Client: The target is a PPOX class F420-dependent oxidoreductase.

Its sequence: MAVKLTDEQAKLLRDAKSFIHLATINKDGSPQVSPVWVDFDGTNVVINSEQKRRKVRNMKRDPRVSFSVQDPANPYHYVEIRGRVIEITPNGGFEGIDRLAKKYMGVDKYPGNQPGDVRVIIKIEPEHITGMG

The starting minibinder: GEEEEFEEAIEFIMLALEEDDNDQEELEAMEELLMMMMQLVMRSGMSEETKAYFMMIIPELLEEVDDRLEDLEERELEEQEAEESS

Computed backbone of the complex, before any changes:
């Protein structure tokens, strides 16, 4: 069941230089968690990764995800989202990581890509939202 | 200097990972080196632009190394289960 973020929650994902701590489900059911840059498209949480990453393989197999994100300016202000991956696409993937690099580091082009990389845009539909502050 | 040494170490790690036949000891050594490099970049006198460059590349390599370490662990468990089943 999809839920809507408040404007303040959306700004934390879209505008702040925040990191989500994204949990995905390994093949054996155990959790994997890692920090990830984040954006918000008005409806869904948007992240970017390289297609071969374990977290991407996990999300392709089991779309259930969860994350927390703290306000960089106030660590007691945070959002927790439980959600579902609804799209993983290479279309626009390199442009997407470049936009995130501009947001987080002020550079026009993401320097962390390696030869042979394929960047994917991943959209997460929020299903439950909680938080503090 | 520092920048050239970091780029050489990064290139070495990228080439080693491209072979995709690294054992646990090699991957752990890469992980330790990358973590040390990240600390050194943060404390360095490099320009903000150069720091941003390394602070994007190093975490990408760390994630790949960590994925490989987890993949090795999974493969070892699967092989143990297969041997016990035979």
């Amino acid at each position: 069941m999809a839920v809507k973020l408040t404007d303040e929650q959306a700004k934390l994902l879209r505008d702040a230089k925040s990191f989500i701590h994204l949990a995905t489900i390994n093949k054996d059911g155990s959790p994997q968690v890692s920090p990830v840059w984040v954006d918000f498209d008005g409806t869904n949480v948007v992240i970017n990764s390289e297609q071969k990453r374990r977290k991407v393989r996990n999300m392709k197999r089991d779309p259930r995800v969860s994350f927390s994100v703290q306000d960089p300016a106030n660590p007691y202000h945070y959002v927790e989202i439980r959600g579902r991956v609804i799209e993983i696409t290479p279309n626009g993937g390199f442009e997407g990581i470049d936009r995130l690099a501009k947001k987080y580091m002020g550079v026009d082009k993401y320097p962390g890509n390696q030869p042979g990389d394929v960047r994917v845009i991943i959209k997460i539909e929020p299903e439950h939202i909680t938080g503090m502050g | 200097g520092e920048e050239e040494e970091f780029e050489e170490a990064i290139e070495f790690i990228m080439l080693a990972l491209e072979e995709d036949d690294n054992d646990q000891e090699e991957l752990e050594a890469m992980e330790e080196l990358l973590m040390m490099m990240m600390q050194l970049v943060m404390r360095s006198g490099m320009s903000e632009e150069t720091k941003a460059y390394f602070m994007m590349i190093i975490p990408e390599l760390l994630e790949e190394v960590d994925d490989r370490l987890e993949d090795l662990e999974e493969r070892e468990l699967e092989e143990q289960e297969a041997e016990e089943s035979s």

Consultant: All structures and binding effects here are computed predictions, not experimental measurements.

Client: What does Ala52Val/Asp67Glu do to the starting binder?

Consultant: It is predicted to impair binding. Binder Ala52 originally grazes target Met105, while Asp67 lies against target Arg54 and hydrogen-bonds to its backbone. The variant has no reliable pose, so neither substitution can be singled out. The start remains our reference, the design to beat.

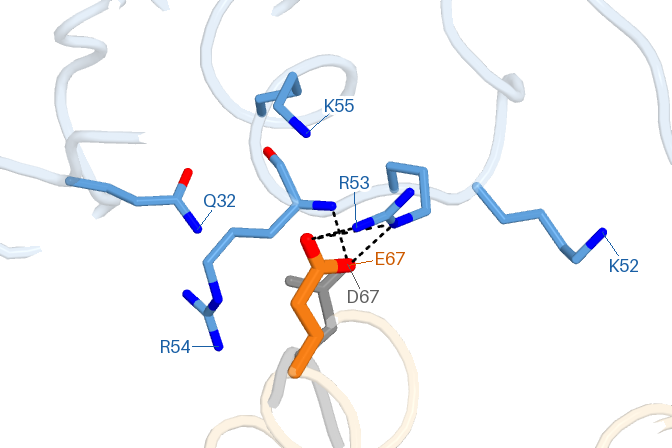
Asp67Glu near target Arg53, Arg54 and Lys55, with the old side chain gray, the new one orange and target residues blue. The close-ups each come from a single predicted structure, whose polar contacts are dashed; the text counts only contacts that most of the models share.

Client: And Glu63Lys?

Consultant: A large predicted loss, with no dependable pose. Binder Glu63 forms salt bridges with target Arg53 and Lys55, so reversing its charge probably turns attraction into repulsion.

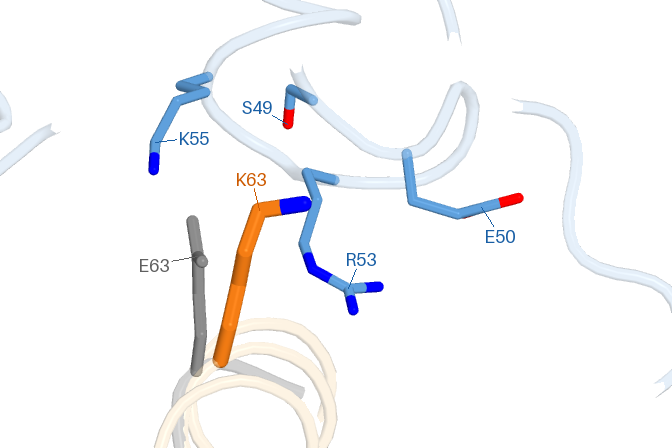
Glu63Lys overlaid on the earlier pose, near target Arg53 and Lys55.

Client: What about Met56Tyr/Glu63Tyr?

Consultant: This is expected to hurt badly. Binder Met56 nestles among target Trp37, Met105, Val107, Tyr110 and Pro111. A rigid ring may not fit there, and tyrosine at 63 cannot form salt bridges. With no trustworthy pose, either could be responsible.

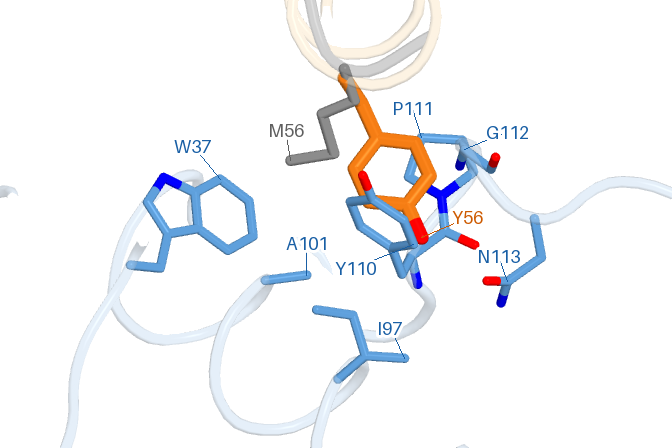
Met56Tyr overlaid on the earlier pose, near target Trp37, Tyr110 and Pro111.

Client: How does Met56Val fare?

Consultant: It is predicted to improve binding. Valine gives up target Trp37 and Val107 but keeps Met105, Tyr110 and Pro111, and binder Ile57 now meets target Gly112. A compact hydrophobic side chain may let the helix settle better. This becomes the reference.

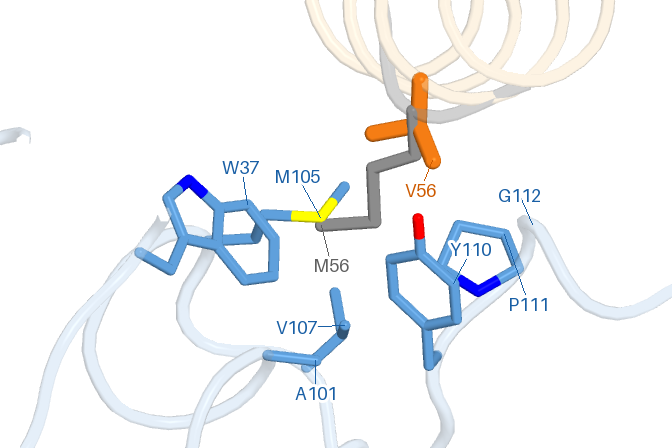
Met56Val with target Trp37, Met105, Tyr110 and Pro111.

Client: What happens with Ile57Tyr/Glu64Lys?

Consultant: A predicted loss. Tyrosine adds target Pro111 to the Gly112 contact, and lysine pairs with target Asp117. However, binder Asp67, Glu70 and Asp71 each lose an interaction with target Arg54, and Asp67 approaches the like-charged target Glu50. Those costs apparently outweigh the new contacts.

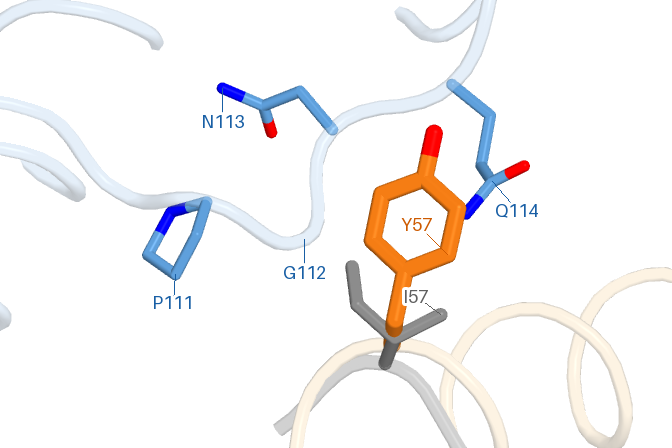
Ile57Tyr beside target Pro111 and Gly112.

Client: And Val56Met/Glu74His?

Consultant: The pair is predicted to diminish binding, and the pose changes. Methionine touches target Trp37 and Tyr110 but misses Met105 and Pro111. Histidine loses the glutamate's salt bridge to target Arg54 and its contact with Lys27. Both may contribute.

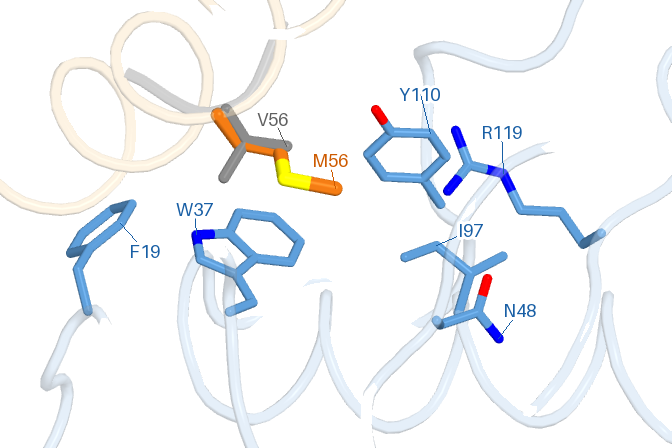
Val56Met near target Trp37 and Tyr110, with the old binder overlaid on the new pose.

Client: How about Glu70Leu/Asp71Ile?

Consultant: Here the predicted loss is large. Both binder acids form salt bridges with target Arg54, and Asp71 also with Arg57. Leucine instead rests on Arg57, which isoleucine only brushes. Binder Glu74 loses its Arg54 bridge too, and a new one from Asp66 apparently cannot compensate.

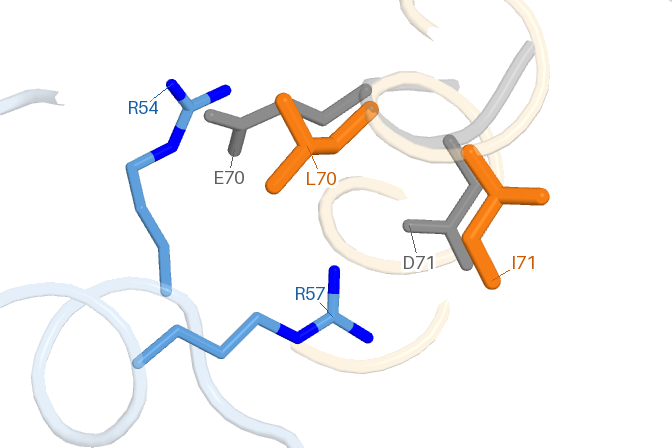
Glu70Leu/Asp71Ile near target Arg54 and Arg57, with the old binder overlaid on the new pose.

Client: What of Asp67Asn/Glu78Asp?

Consultant: It is predicted to impair binding severely, leaving no credible pose. Asparagine removes a negative charge beside target Arg54, while aspartate shortens the side chain that pairs with target Lys27. This variant cannot separate those effects.

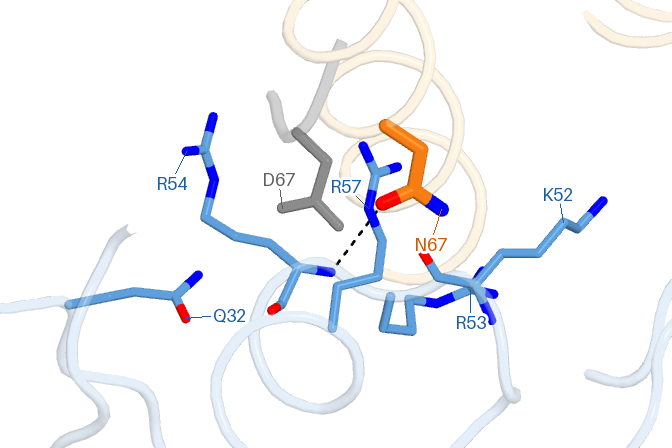
Asp67Asn near target Arg53, Arg54 and Arg57.

Client: And Glu64Ile/Glu70Leu?

Consultant: A predicted gain, making this the reference. Binder Glu64 only skims target Arg53 and Gln114, whereas isoleucine packs against Arg53. Leucine gives up a salt bridge and a backbone hydrogen bond to target Arg54 but still leans on it. Arginine's hydrocarbon stem can suit such nonpolar partners, though neither substitution earns the credit alone. Leucine's presence here also suggests that Asp71Ile drove the earlier loss.

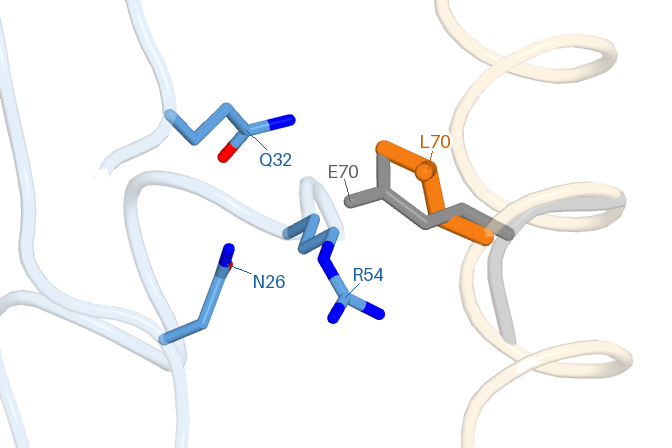
Glu70Leu with target Asn26, Gln32 and Arg54.

Client: What does Asp71Glu/Glu78Arg do?

Consultant: It is expected to hurt greatly. Despite keeping its charge, glutamate at 71 loses the bridges to target Arg54 and Arg57, suggesting that length matters. Arginine at 78 forfeits the bridge to target Lys27 and finds no stable partner.

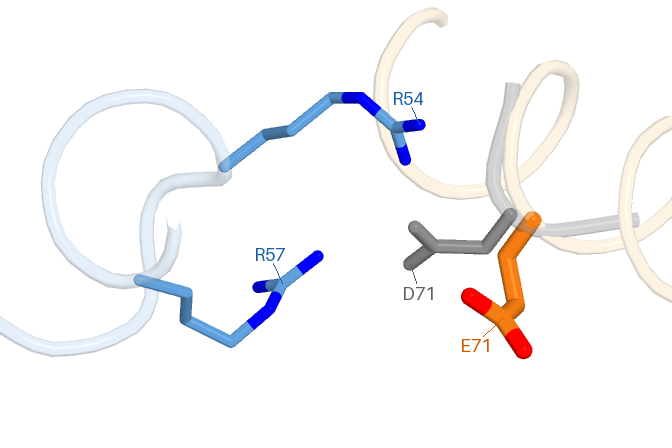
Asp71Glu beside target Arg54 and Arg57.

Client: How does Met14Tyr/Glu49Lys compare?

Consultant: Predicted binding is essentially unchanged, so the reference stays. Tyrosine, on the binder's first helix, keeps methionine's contact with target Gln114, adds Pro115 and hydrogen-bonds to that proline's backbone. Binder position 49 makes no lasting contact with either charge.

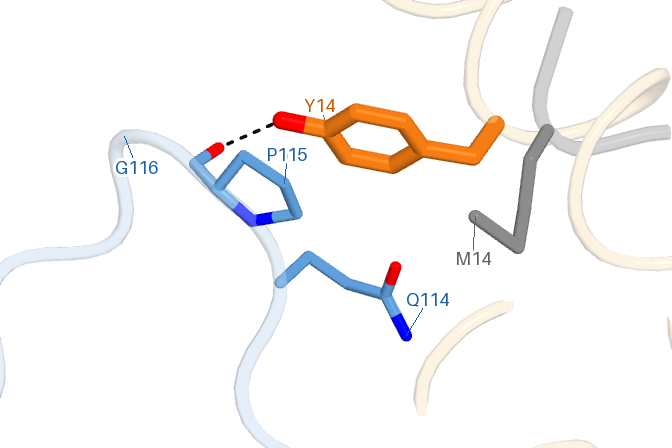
Met14Tyr with target Gln114, Pro115 and Gly116.

Client: And Met14Tyr/Glu18Tyr?

Consultant: No real change is predicted. Tyr14 makes the same new contacts, binder position 18 engages the target neither before nor after, and binder Ile57 slips off target Gly112.

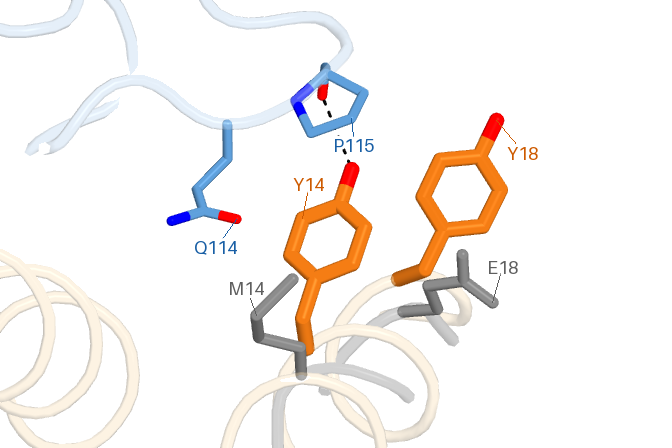
Met14Tyr/Glu18Tyr, with target Gln114 and Pro115.

Client: What about Ala52Ser/Glu78Asp?

Consultant: This is expected to be neutral. Serine, like alanine, just grazes target Met105, and aspartate preserves the bridge to target Lys27. That makes Asp67Asn the likelier cause of the earlier loss with Glu78Asp, although the reference has since changed.

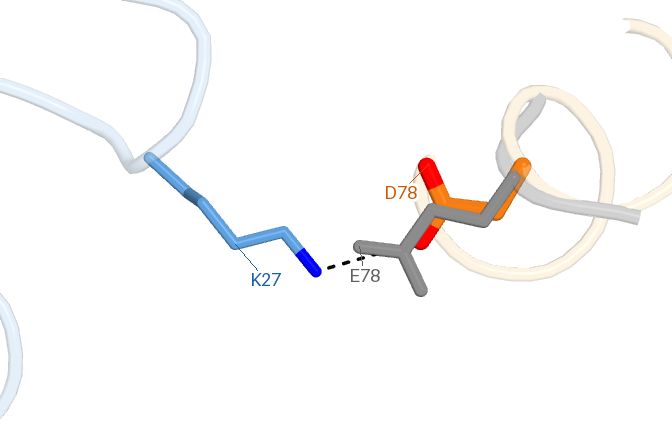
Glu78Asp beside target Lys27.

Client: And Met14Tyr alone?

Consultant: Predicted binding holds level, so it is not kept. The added packing and hydrogen bond with target Pro115 recur, and the contacts do not explain why they bring no benefit.

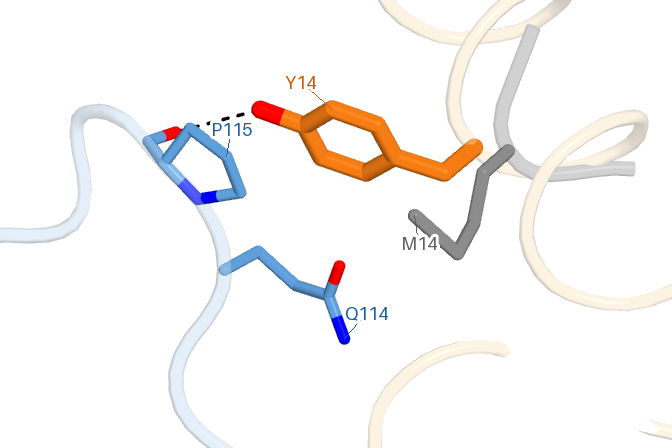
Met14Tyr beside target Gln114 and Pro115.

Client: What happens with Val56Lys/Asp71Gln?

Consultant: It is predicted to diminish binding sharply. Lysine brings charge to a hydrophobic patch, touching target Trp37 and Tyr110 but leaving Met105 and Pro111. Neutral glutamine loses the bridges to target Arg54 and Arg57. Binder Asp67 picks up Arg57 but drops its backbone bond to Arg54, while Glu63 and Glu78 lose their bridges to target Arg53 and Lys27, respectively.

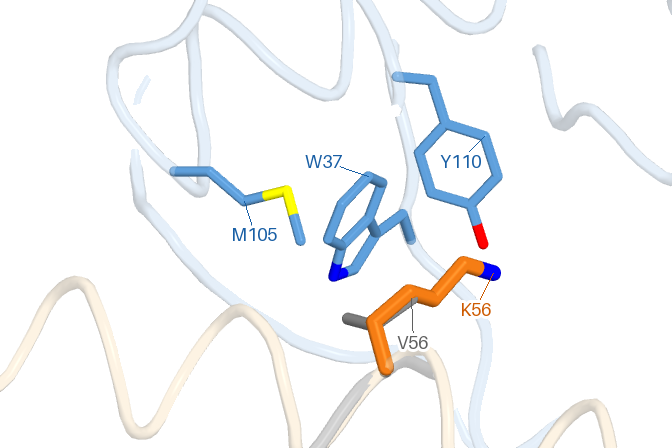
Val56Lys near target Trp37, Met105 and Tyr110, with the old binder overlaid on the new pose.

Client: How about Glu60Asp/Glu63Trp?

Consultant: A large predicted loss. Binder Glu60 bridges to target Arg53 and Arg119 and hydrogen-bonds to Tyr110, but aspartate manages only glancing contacts. Tryptophan trades the bridges to target Arg53 and Lys55 for packing on Pro35. Binder Asp67 gains bonds to target Gln32 and Arg53, apparently too little to compensate.

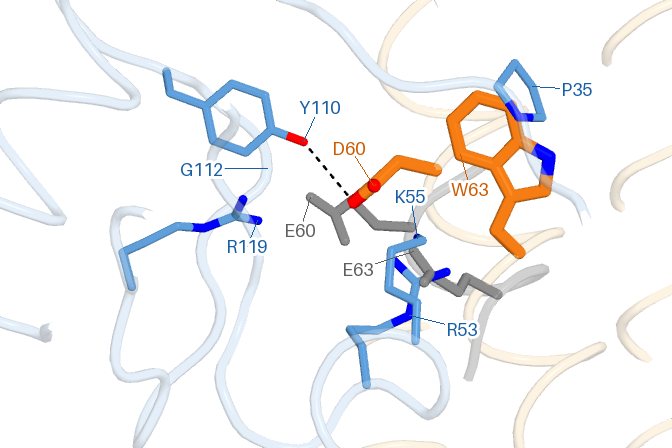
Glu60Asp/Glu63Trp among target Pro35, Arg53, Lys55, Tyr110 and Arg119.

Client: And Met14Tyr/Tyr53Ile?

Consultant: This is predicted to boost binding and becomes the reference. Tyr14 again engages target Gln114 and Pro115, isoleucine keeps the old tyrosine's contact with target Pro111, and binder Ile57 leaves target Gly112. Since Met14Tyr alone is neutral, the gain points to Tyr53Ile, by itself or in combination. The contacts do not reveal why.

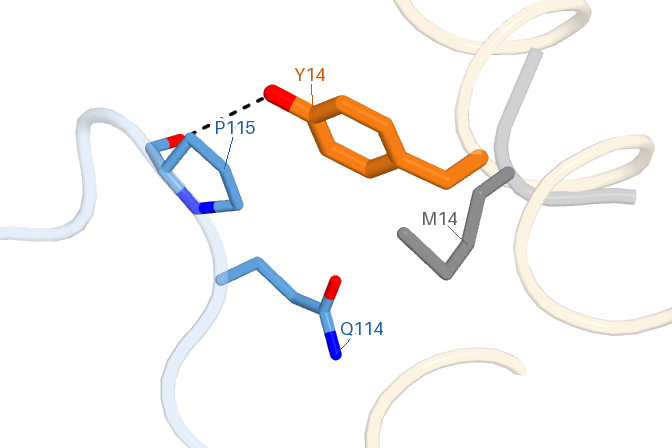
Met14Tyr next to target Gln114 and Pro115.

Client: What does Glu18Tyr/Glu48Asp do?

Consultant: It is expected to make little difference, and the reference stands. Neither binder position has a persistent target contact, before or after.

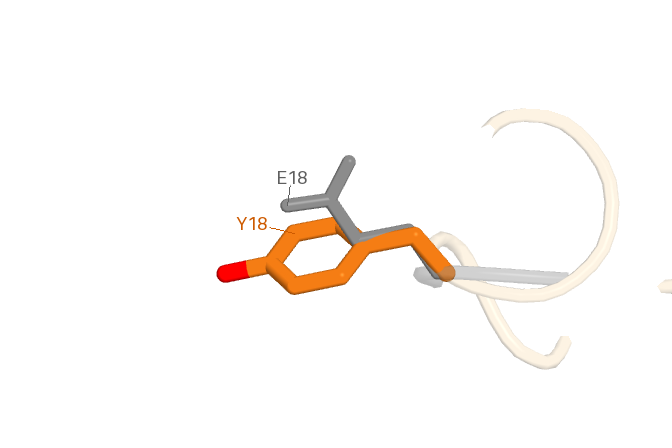
Glu18Tyr, with no target residue near enough to draw.

Client: And Glu60Asp alone?

Consultant: It is predicted to impair binding. Aspartate retains the bridges to target Arg53 and Arg119 but loses both the hydrogen bond and the packing with Tyr110. Glutamate's extra carbon seems to supply the necessary reach.

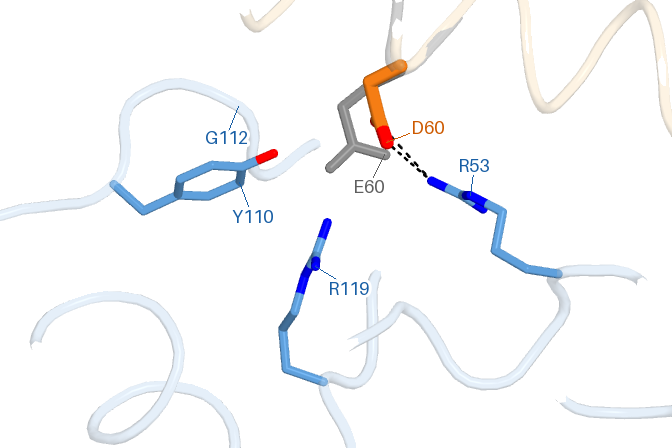
Glu60Asp with target Arg53, Tyr110, Gly112 and Arg119.

Client: Which design comes out best overall?

Consultant: The one carrying Met14Tyr/Tyr53Ile/Met56Val/Glu64Ile/Glu70Leu. It shows a large predicted gain over the start, and its interface is modelled with confidence.

Its sequence: GEEEEFEEAIEFIYLALEEDDNDQEELEAMEELLMMMMQLVMRSGMSEETKAIFMVIIPELLEIVDDRLLDLEERELEEQEAEESS

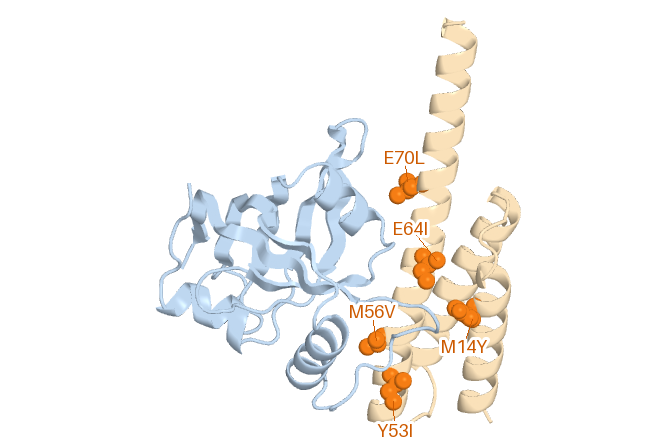
The final complex, with the target pale blue, the binder pale orange and side chains that differ from the start as orange spheres.

Client: So what does this target want from a binder?

Consultant: The predictions favor a helix, here the binder's third, that presents acids to the target's basic surface. Binder Glu60 serves target Arg53, Arg119 and Tyr110, and Glu63 serves Arg53 and Lys55. Binder Asp67 meets the backbone of target Arg54, Asp71 bridges Arg54 and Arg57, and Glu74 adds to Arg54. Either acid at binder position 78 suits target Lys27.

They also favor aliphatic side chains alongside those acids: binder Val56 against target Met105, Tyr110 and Pro111, Ile53 against Pro111, and, as a pair, Ile64 and Leu70 against target Arg53 and Arg54. Binder Tyr14 fits at target Gln114 and Pro115 but offers no predicted gain alone, and binder positions 18, 48 and 49 appear tolerant.

The clearest things to avoid in the binder are a positive charge at 63 and a shorter acid at 60. Long or bulky residues at 56 and replacements for Asp67 or Asp71 also look unfavorable, though that evidence comes mostly from paired substitutions.